The surface this nanobody covered was a largely hydrophobic stretch of helix, with charged residues around its rim and loops to either side. It belonged to an acyl carrier protein from Actinomycetes. All structures and outcomes here were computed, so statements about binding are predictions that no experiment has checked.

Target sequence: MPVDDLHKWLTHLVASYLEKDPDEISGSVSLATYGLDSVYAFVMCGDIEDHLDVRLEPTVAWDYETIDALADHLSSLVEQP

Starting nanobody: EVQLVESGGGLVRAGGSLRLSCAASLRTSSGIVVVFGWFRQDPGKEREFVAAILWKGRLTSYPDSVKGRFTISKDNARNAVYLQMNNLKPEDTAVYYCAVFLVPRRGTGYESYWGQGTQVTVSS

Structure prediction before any mutation:
């Protein structure tokens, strides 16, 4: 899956939790700055696993602090058999 | 309005095992993600995260301090969550709390509910 598609999907997911338009979400701003704490990071990992049908480390949304970083990481995971 | 009741605490020698149980009175809707967790606390210290699990799913999380020794599990039919604690150390001595987080899929506020706690004491 292309990184641009993952980035767009992640942006919409974050926007949904924040009740904002996706256009209001910057991929370079940390999720913690938006107010998404470790509970939301854990929940987001579950959502990502379901969407991509992959297994993730439970801290991945916290370790890759921005949508930009997370999208890059997830793109590399999905492209490996 | 969630009620949580922990059980299974007690005194055990170092190297031993205990299994904690958390019975929940839980009713959820499709717009809520349910996360259960175990936390522990020594007197005068901040509460420490021990384990988390998605109620609808497989994802679990543990800090390095307990990874490989503790396992969180669930029984959806019984509305119960468990913590299997193996190779216990004196440092694991604490009051253990079951918690649930009701996380709406829209919005950033979530509700949390906590049990009264169960004492675990590990003697050397």
């Amino acid at each position: 899956m292309p990184v641009d598609d993952l980035h767009k999907w992640l942006t919409h997911l974050v926007a949904s939790y924040l009740e904002k338009d996706p256009d209001e979400i910057s991929g370079s701003v940390s999720l913690a700055t938006y107010g998404l704490d470790s509970v939301y990071a854990f929940v987001m990992c579950g959502d990502i696993e379901d969407h991509l049908d992959v297994r993730l480390e439970p801290t991945v949304a916290w370790d890759y602090e921005t949508i930009d970083a997370l999208a890059d990481h997830l793109s590399s995971l999905v492209e490996q058999p | 309005e969630v009620q949580l009741v922990e059980s299974g605490g007690g005194l055990v020698r170092a190297g031993g095992s205990l299994r904690l149980s958390c019975a929940a009175s839980l009713r959820t809707s499709s717009g809520i993600v349910v996360v259960f967790g175990w936390f522990r606390q020594d007197p005068g210290k901040e509460r420490e995260f021990v384990a988390a699990i998605l109620w609808k799913g497989r994802l679990t999380s543990y800090p390095d301090s307990v990874k490989g020794r503790f396992t969180i599990s669930k029984d959806n039919a019984r509305n119960a969550v468990y913590l299997q604690m193996n190779n216990l150390k004196p440092e694991d001595t604490a009051v253990y709390y079951c918690a649930v987080f009701l996380v709406p899929r829209r919005g950033t506020g979530y509700e949390s509910y906590w049990g009264q706690g169960t004492q675990v004491t590990v003697s050397s």

Residues are numbered sequentially along each chain, without an antibody numbering scheme. At the start, the binder's CDR1 and CDR2 gathered around target F42 and V43, while CDR3 reached across target V39 and Y40 to Y17 and L18. Each design was made from the best one so far, the incumbent, and compared with it.

## Design 1: S61→N

Binder S61, in CDR2, rested against target F42 and P58. With asparagine there, the predicted hold on the target was neither tighter nor looser. N61 touched the same residues, suggesting room for a slightly larger polar group but no reward for it. The starting design remained the incumbent.

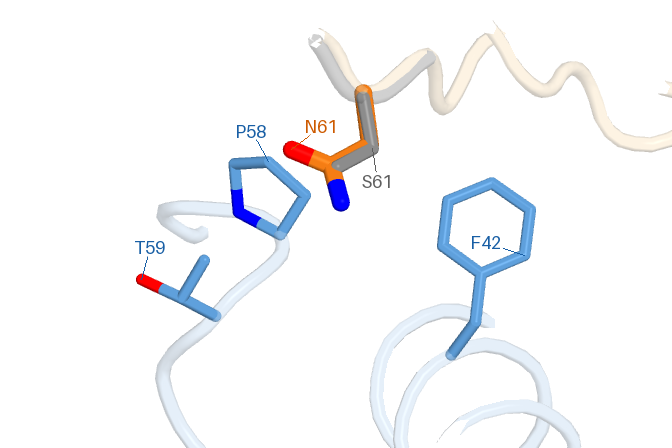
S61→N beside target F42 and P58, with the old side chain gray, the new one orange and target residues blue. Here and below, any dashes link polar atoms that lie close in one sampled model; the text counts only contacts that most of the models share.

## Design 2: F101→I/T108→N

In CDR3, binder F101 lay against target V39, while T108 touched target L18 and Y40 and hydrogen-bonded to Y40 through its backbone. The pair of changes was predicted to enhance affinity, and this design became the incumbent.

I101 kept the V39 contact with a smaller hydrophobic side chain. N108 gave up the threonine's contacts and formed a backbone-to-backbone hydrogen bond with target Y17. Binder G107 shifted its own backbone bonding from target Y17 and Y40 to S16. The loop may have settled into a better register, though neither change could be credited alone.

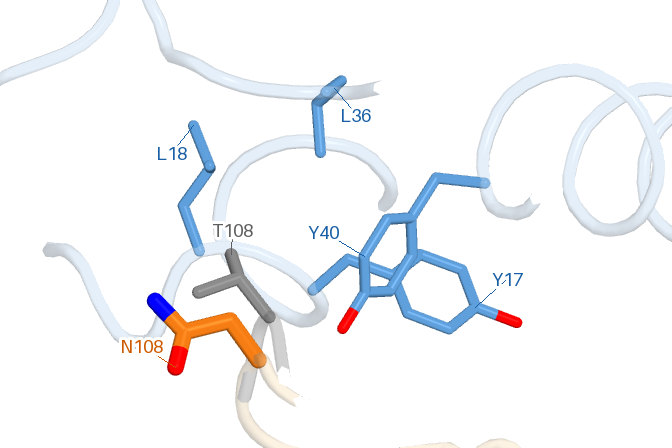
T108→N near target Y17, L18 and Y40.

## Design 3: Y110→S

Binder Y110, in CDR3, hydrogen-bonded to target D37 and nestled against D37, V39 and Y40. With serine in its place, modelled binding dropped, and the incumbent stayed.

S110 only grazed V39 and Y40. Binder G107 and N108 picked up interactions with Y40, but these apparently could not replace a ring that covered hydrophobic surface while holding a hydroxyl within reach of the aspartate.

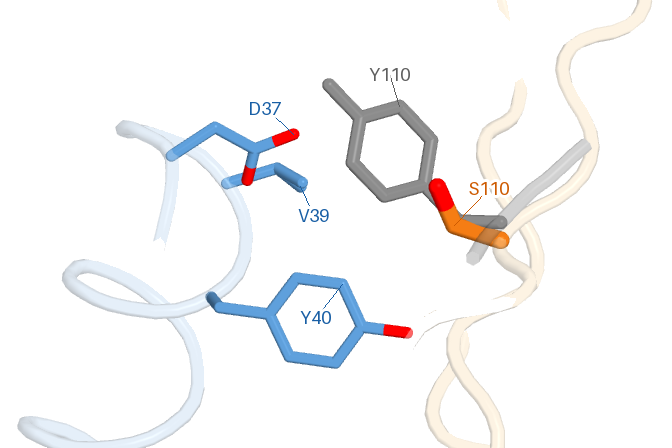
Y110→S with target D37, V39 and Y40.

## Design 4: G107→L

The backbone of binder G107 was hydrogen-bonded to that of target S16. The leucine version was predicted to engage the target less tightly than the incumbent and was set aside.

L107 touched target L18 and Y40 and bonded to the Y17 backbone. Binder R106 gained a salt bridge to target E19, and P104 a backbone bond to Y40. However, binder R105 and N108 lost their backbone bonds to S16 and Y17, respectively. Glycine may have allowed a loop shape that was worth more than the added contacts.

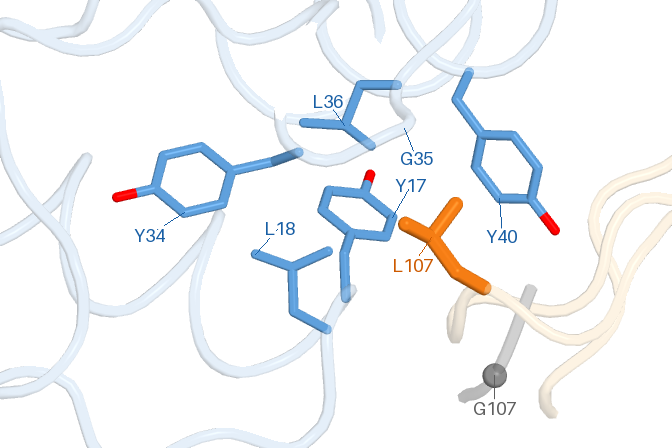
G107→L near target Y17, L18 and Y40, with the old binder laid onto the new pose.

## Design 5: L59→F

Binder L59, in CDR2, sat among target F42, C45 and P58. Phenylalanine made the binder far less sticky in the prediction, so leucine stayed. No reliable bound arrangement emerged, leaving no new contacts to inspect. A rigid, flat ring may have been the wrong shape for a niche that suited leucine.

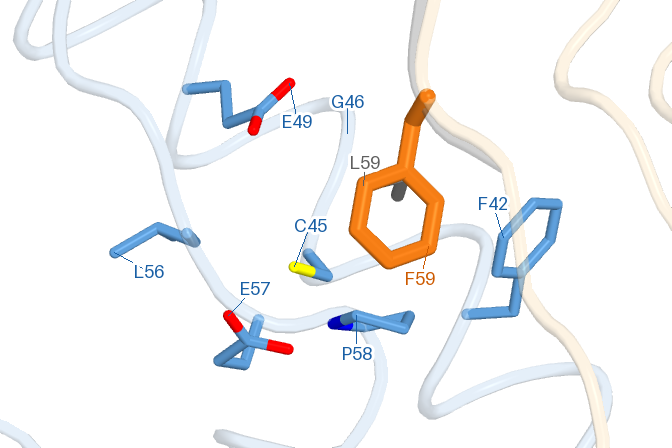
L59→F near target F42, C45 and P58, with the variant laid onto the earlier design's pose.

## Design 6: Y110→W

This change put tryptophan in place of the binder tyrosine that met target D37, V39 and Y40. The computed hold became much looser, and the incumbent stood.

The complex could not be modelled with confidence. Tryptophan is aromatic too, but it is bulkier and offers its hydrogen bond from a different position. Taken with the serine result, this suggested that the site favored tyrosine's particular size and reach.

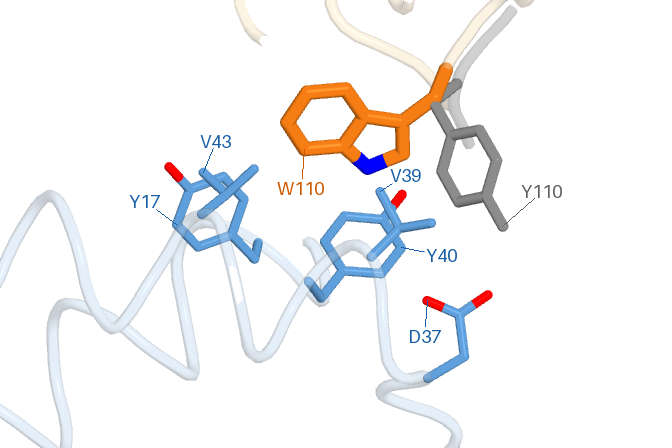
Y110→W near target D37, V39 and Y40, with the variant laid onto the earlier design's pose.

## Design 7: L59→V/R105→K

Binder L59 contacted target F42, C45 and P58. In CDR3, R105 formed a salt bridge with target D47 and a backbone hydrogen bond to S16. The combination was predicted to reduce affinity sharply and was dropped.

The binder found no convincing placement. Valine is shorter than leucine, and lysine keeps the charge but lacks arginine's broad, forked hydrogen-bonding group. Either change, or both, could have been responsible.

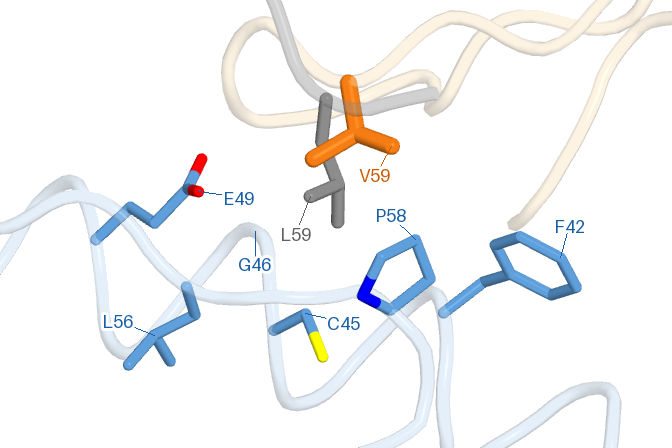
L59→V among target F42, C45 and P58.

## Design 8: A52→F/V103→Y

Binder A52, in CDR2, touched target F42, while V103, in CDR3, lay against target Y40 and V43. With both enlarged, modelled binding fell steeply, and neither change was kept. The predicted arrangement was too uncertain to read. Large rings may have crowded places where small side chains already reached the target, but their separate effects were unknown.

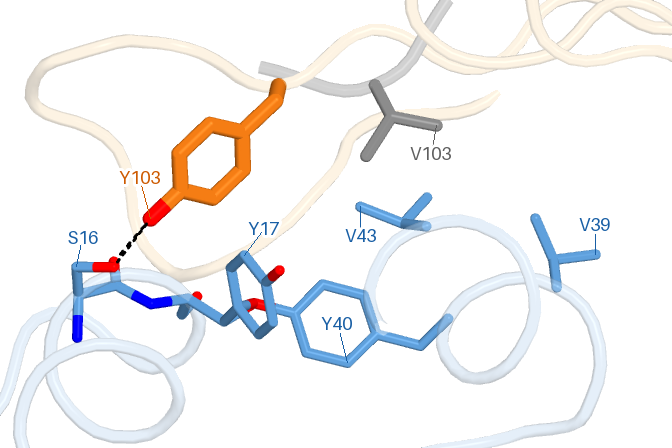
V103→Y near target Y17, Y40 and V43.

## Design 9: L54→I/R106→E

Binder L54, in CDR2, leaned on target F42, and R106, in CDR3, only brushed target S16. This design was expected to engage the target far less tightly than the incumbent, which stayed.

No dependable complex was obtained. Isoleucine branches closer to the backbone and might have fitted F42 poorly, while glutamate brought negative charge toward an already acidic target. The result did not distinguish these possibilities.

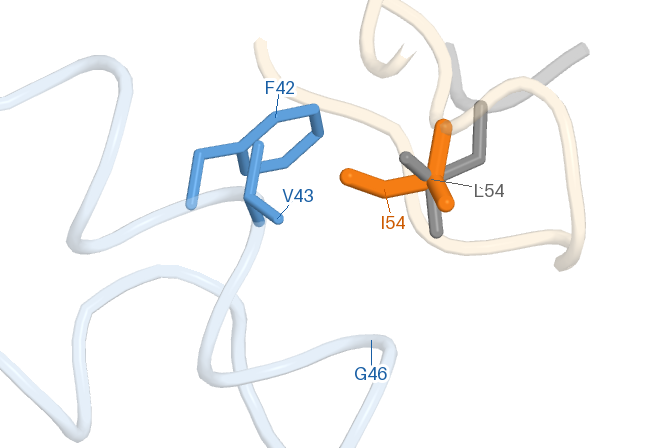
L54→I beside target F42 and V43.

## Design 10: R105→Y

Binder R105 paired with target D47 and bonded through its backbone to S16. Tyrosine left the binder less sticky in the model, so arginine was retained. Y105 preserved the S16 bond but lost the salt bridge, which pointed to the charge pairing as the arginine's useful contribution.

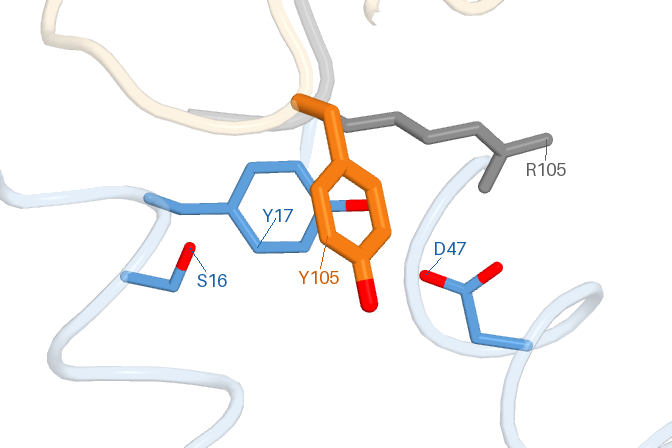
R105→Y with target S16, Y17 and D47.

## Design 11: K56→S/Y110→S

Binder K56, in CDR2, had no consistent contact with the target, whereas Y110 engaged target D37, V39 and Y40. The predicted hold was looser, and the incumbent remained.

S56 made no lasting contact either, and S110 merely skimmed the tyrosine's former partners. Binder L54 gained contact with target V43, and G107 a backbone bond to Y40. Since Y110→S had lowered predicted binding by itself, it was probably enough to explain this result.

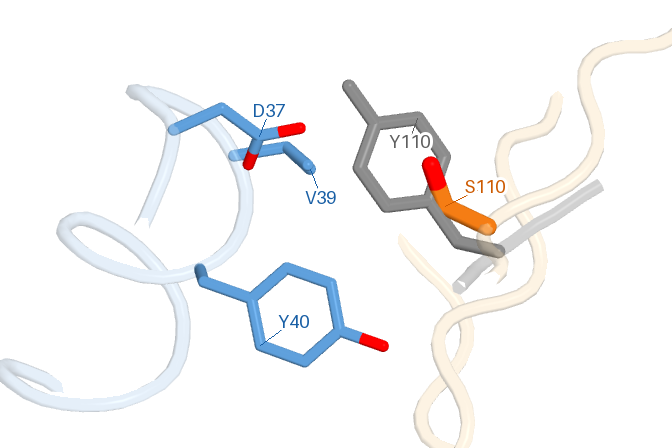
Y110→S beside target D37, V39 and Y40.

## Design 12: V35→T/T60→W

Binder V35, in CDR1, pressed against target F42, and T60, in CDR2, lightly touched F42 and P58. The pair was predicted to be strongly affinity-reducing and was discarded. The binder could not be placed with any certainty. A polar hydroxyl beside F42, the bulk of tryptophan, or both may have disturbed this hydrophobic cluster.

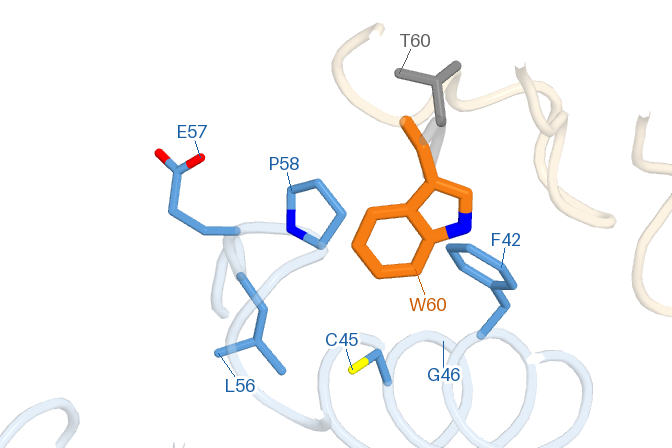
T60→W near target F42, C45 and P58.

## Design 13: V33→L

Binder V33, in CDR1, rested on target V43. With leucine, computed binding declined, so valine stayed. L33 still touched V43, and the contacts did not explain the loss. The longer side chain may simply have fitted less comfortably.

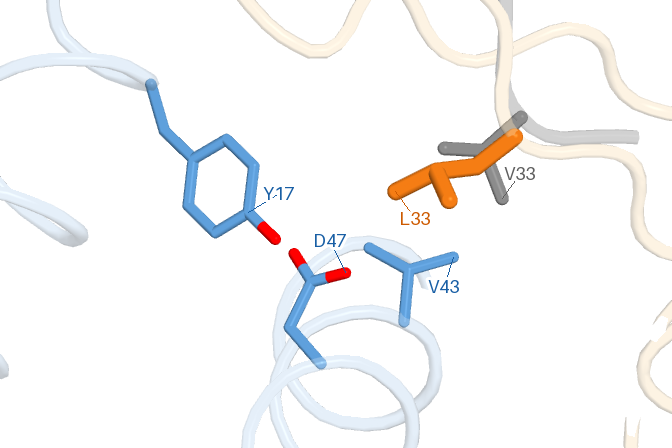
V33→L near target Y17, V43 and D47.

## Design 14: T60→H/P104→R

Binder T60 was in faint contact with target F42 and P58, as was P104, in CDR3, with target Y17. The resulting binder was predicted to engage less tightly than the incumbent and was not carried forward.

H60 remained peripheral, while R104 and binder G107 gained backbone bonds to target Y40. Those gains did not account for the decline. Losing proline's rigidity might have mattered, but the histidine could not be ruled out.

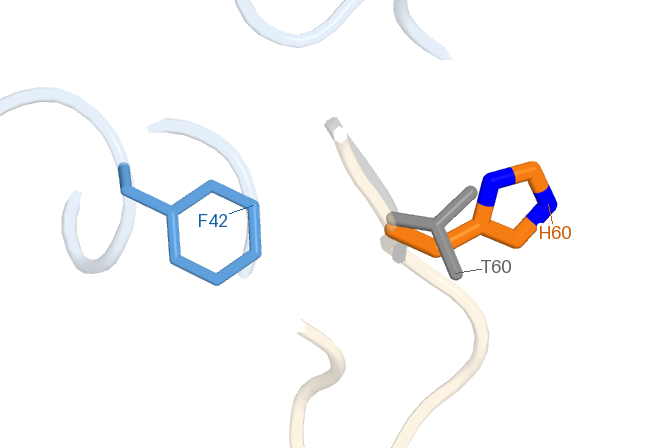
T60→H beside target F42.

## Design 15: N108→P

Binder N108 shared a backbone hydrogen bond with target Y17. Proline made the binder stickier in the prediction, and this design became the incumbent.

P108 gave up that bond and settled against target L18. Its nonpolar ring suited the leucine, and its restricted backbone may have helped hold CDR3 in a binding shape. The original threonine had touched L18 too, so that contact was probably only part of the story.

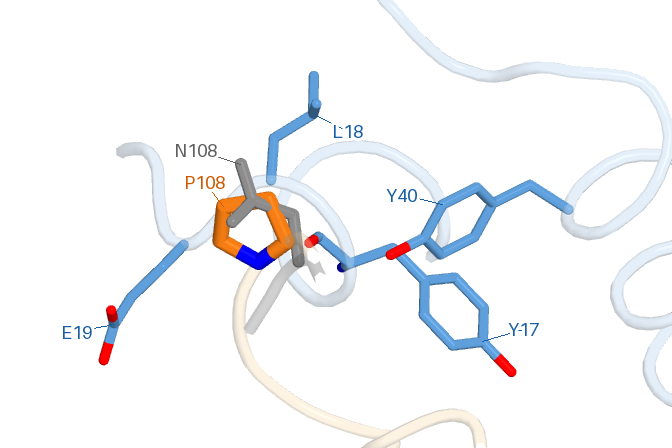
N108→P near target Y17, L18 and Y40.

## Design 16: I101→A/V103→Q

Binder I101 touched target V39, and V103 now contacted target Y17, Y40 and V43. With both changed, the predicted hold was far looser, and the incumbent stayed. No trustworthy bound structure emerged. Alanine removed hydrophobic bulk and glutamine put a polar group at a greasy patch, so either could plausibly have done harm.

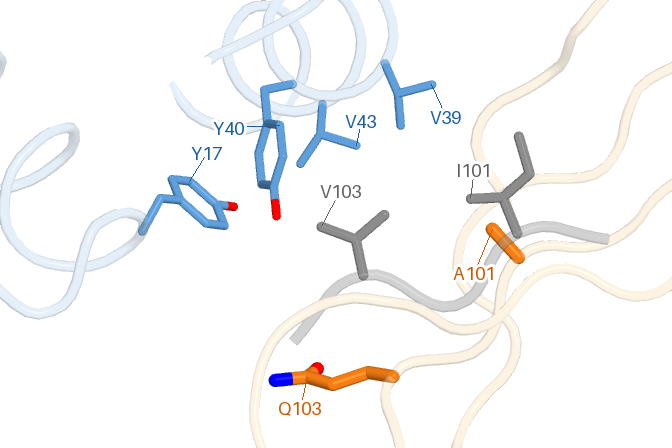
I101→A/V103→Q near target Y17, V39, Y40 and V43, with the variant laid onto the earlier design's pose.

## Design 17: R106→G

Binder R106 made only glancing contact with target S16. Glycine was predicted to reduce affinity, so arginine remained.

G106 grazed S16 and Y17, but the clearer differences lay next door. Binder R105 and G107 lost their backbone bonds to S16, and P108 traded target L18 for E19. The extra flexibility may have let the loop slip, suggesting that a residue with little direct contact could still support its neighbors.

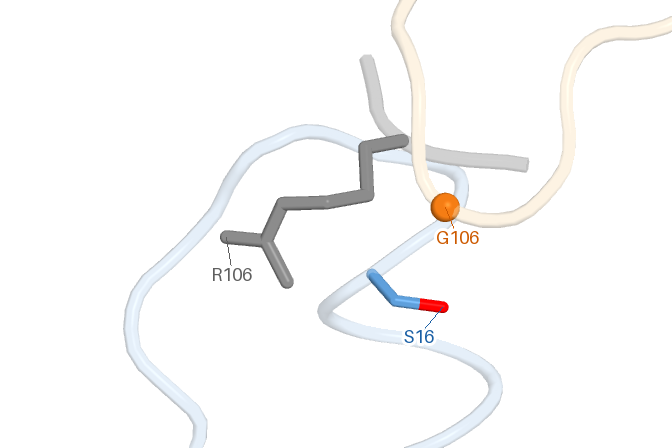
R106→G beside target S16.

## What this target wanted

The best design overall was design 15, carrying F101→I/T108→P relative to the start. Its predicted binding was far better than the starting nanobody's, although confidence in the modelled interface was only moderate.

Final sequence: EVQLVESGGGLVRAGGSLRLSCAASLRTSSGIVVVFGWFRQDPGKEREFVAAILWKGRLTSYPDSVKGRFTISKDNARNAVYLQMNNLKPEDTAVYYCAVILVPRRGPGYESYWGQGTQVTVSS

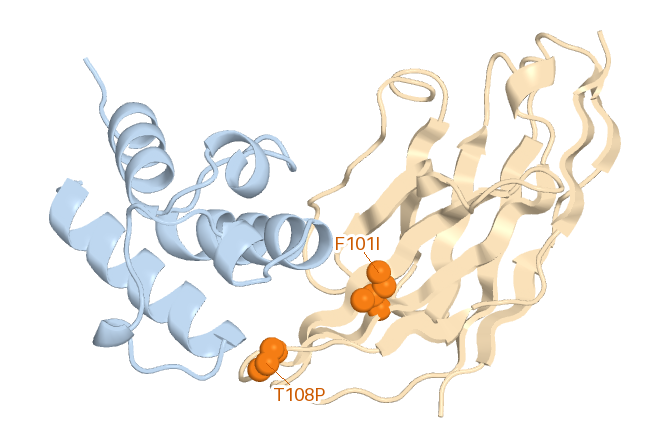
The final complex, with the target pale blue, the binder pale orange and side chains that differ from the start as orange spheres.

The predictions favored compact hydrophobic side chains against the target's central helix. Binder V35, A52, L54 and L59 surrounded target F42, while V33, I101 and V103 covered target V39, Y40 and V43. Designs that enlarged these residues, shrank them or made them polar generally fared worse, though many carried paired changes. Isoleucine at binder position 101, introduced alongside another change, was the exception.

At the rim, the predictions favored binder R105 to pair with target D47, and Y110 to bond with D37 while covering V39 and Y40. Between them, they favored keeping R106 and G107, with P108 against target L18 and the loop backbone bonded to target S16. Binder position 61 tolerated serine or asparagine.

The changes to avoid, according to these models, were extra bulk at binder positions 33, 59 and 107, loss of the charge at 105, glycine at 106, and serine or tryptophan at 110. Added contacts were no guarantee of better predicted binding, especially when they came with a disturbed CDR3 backbone.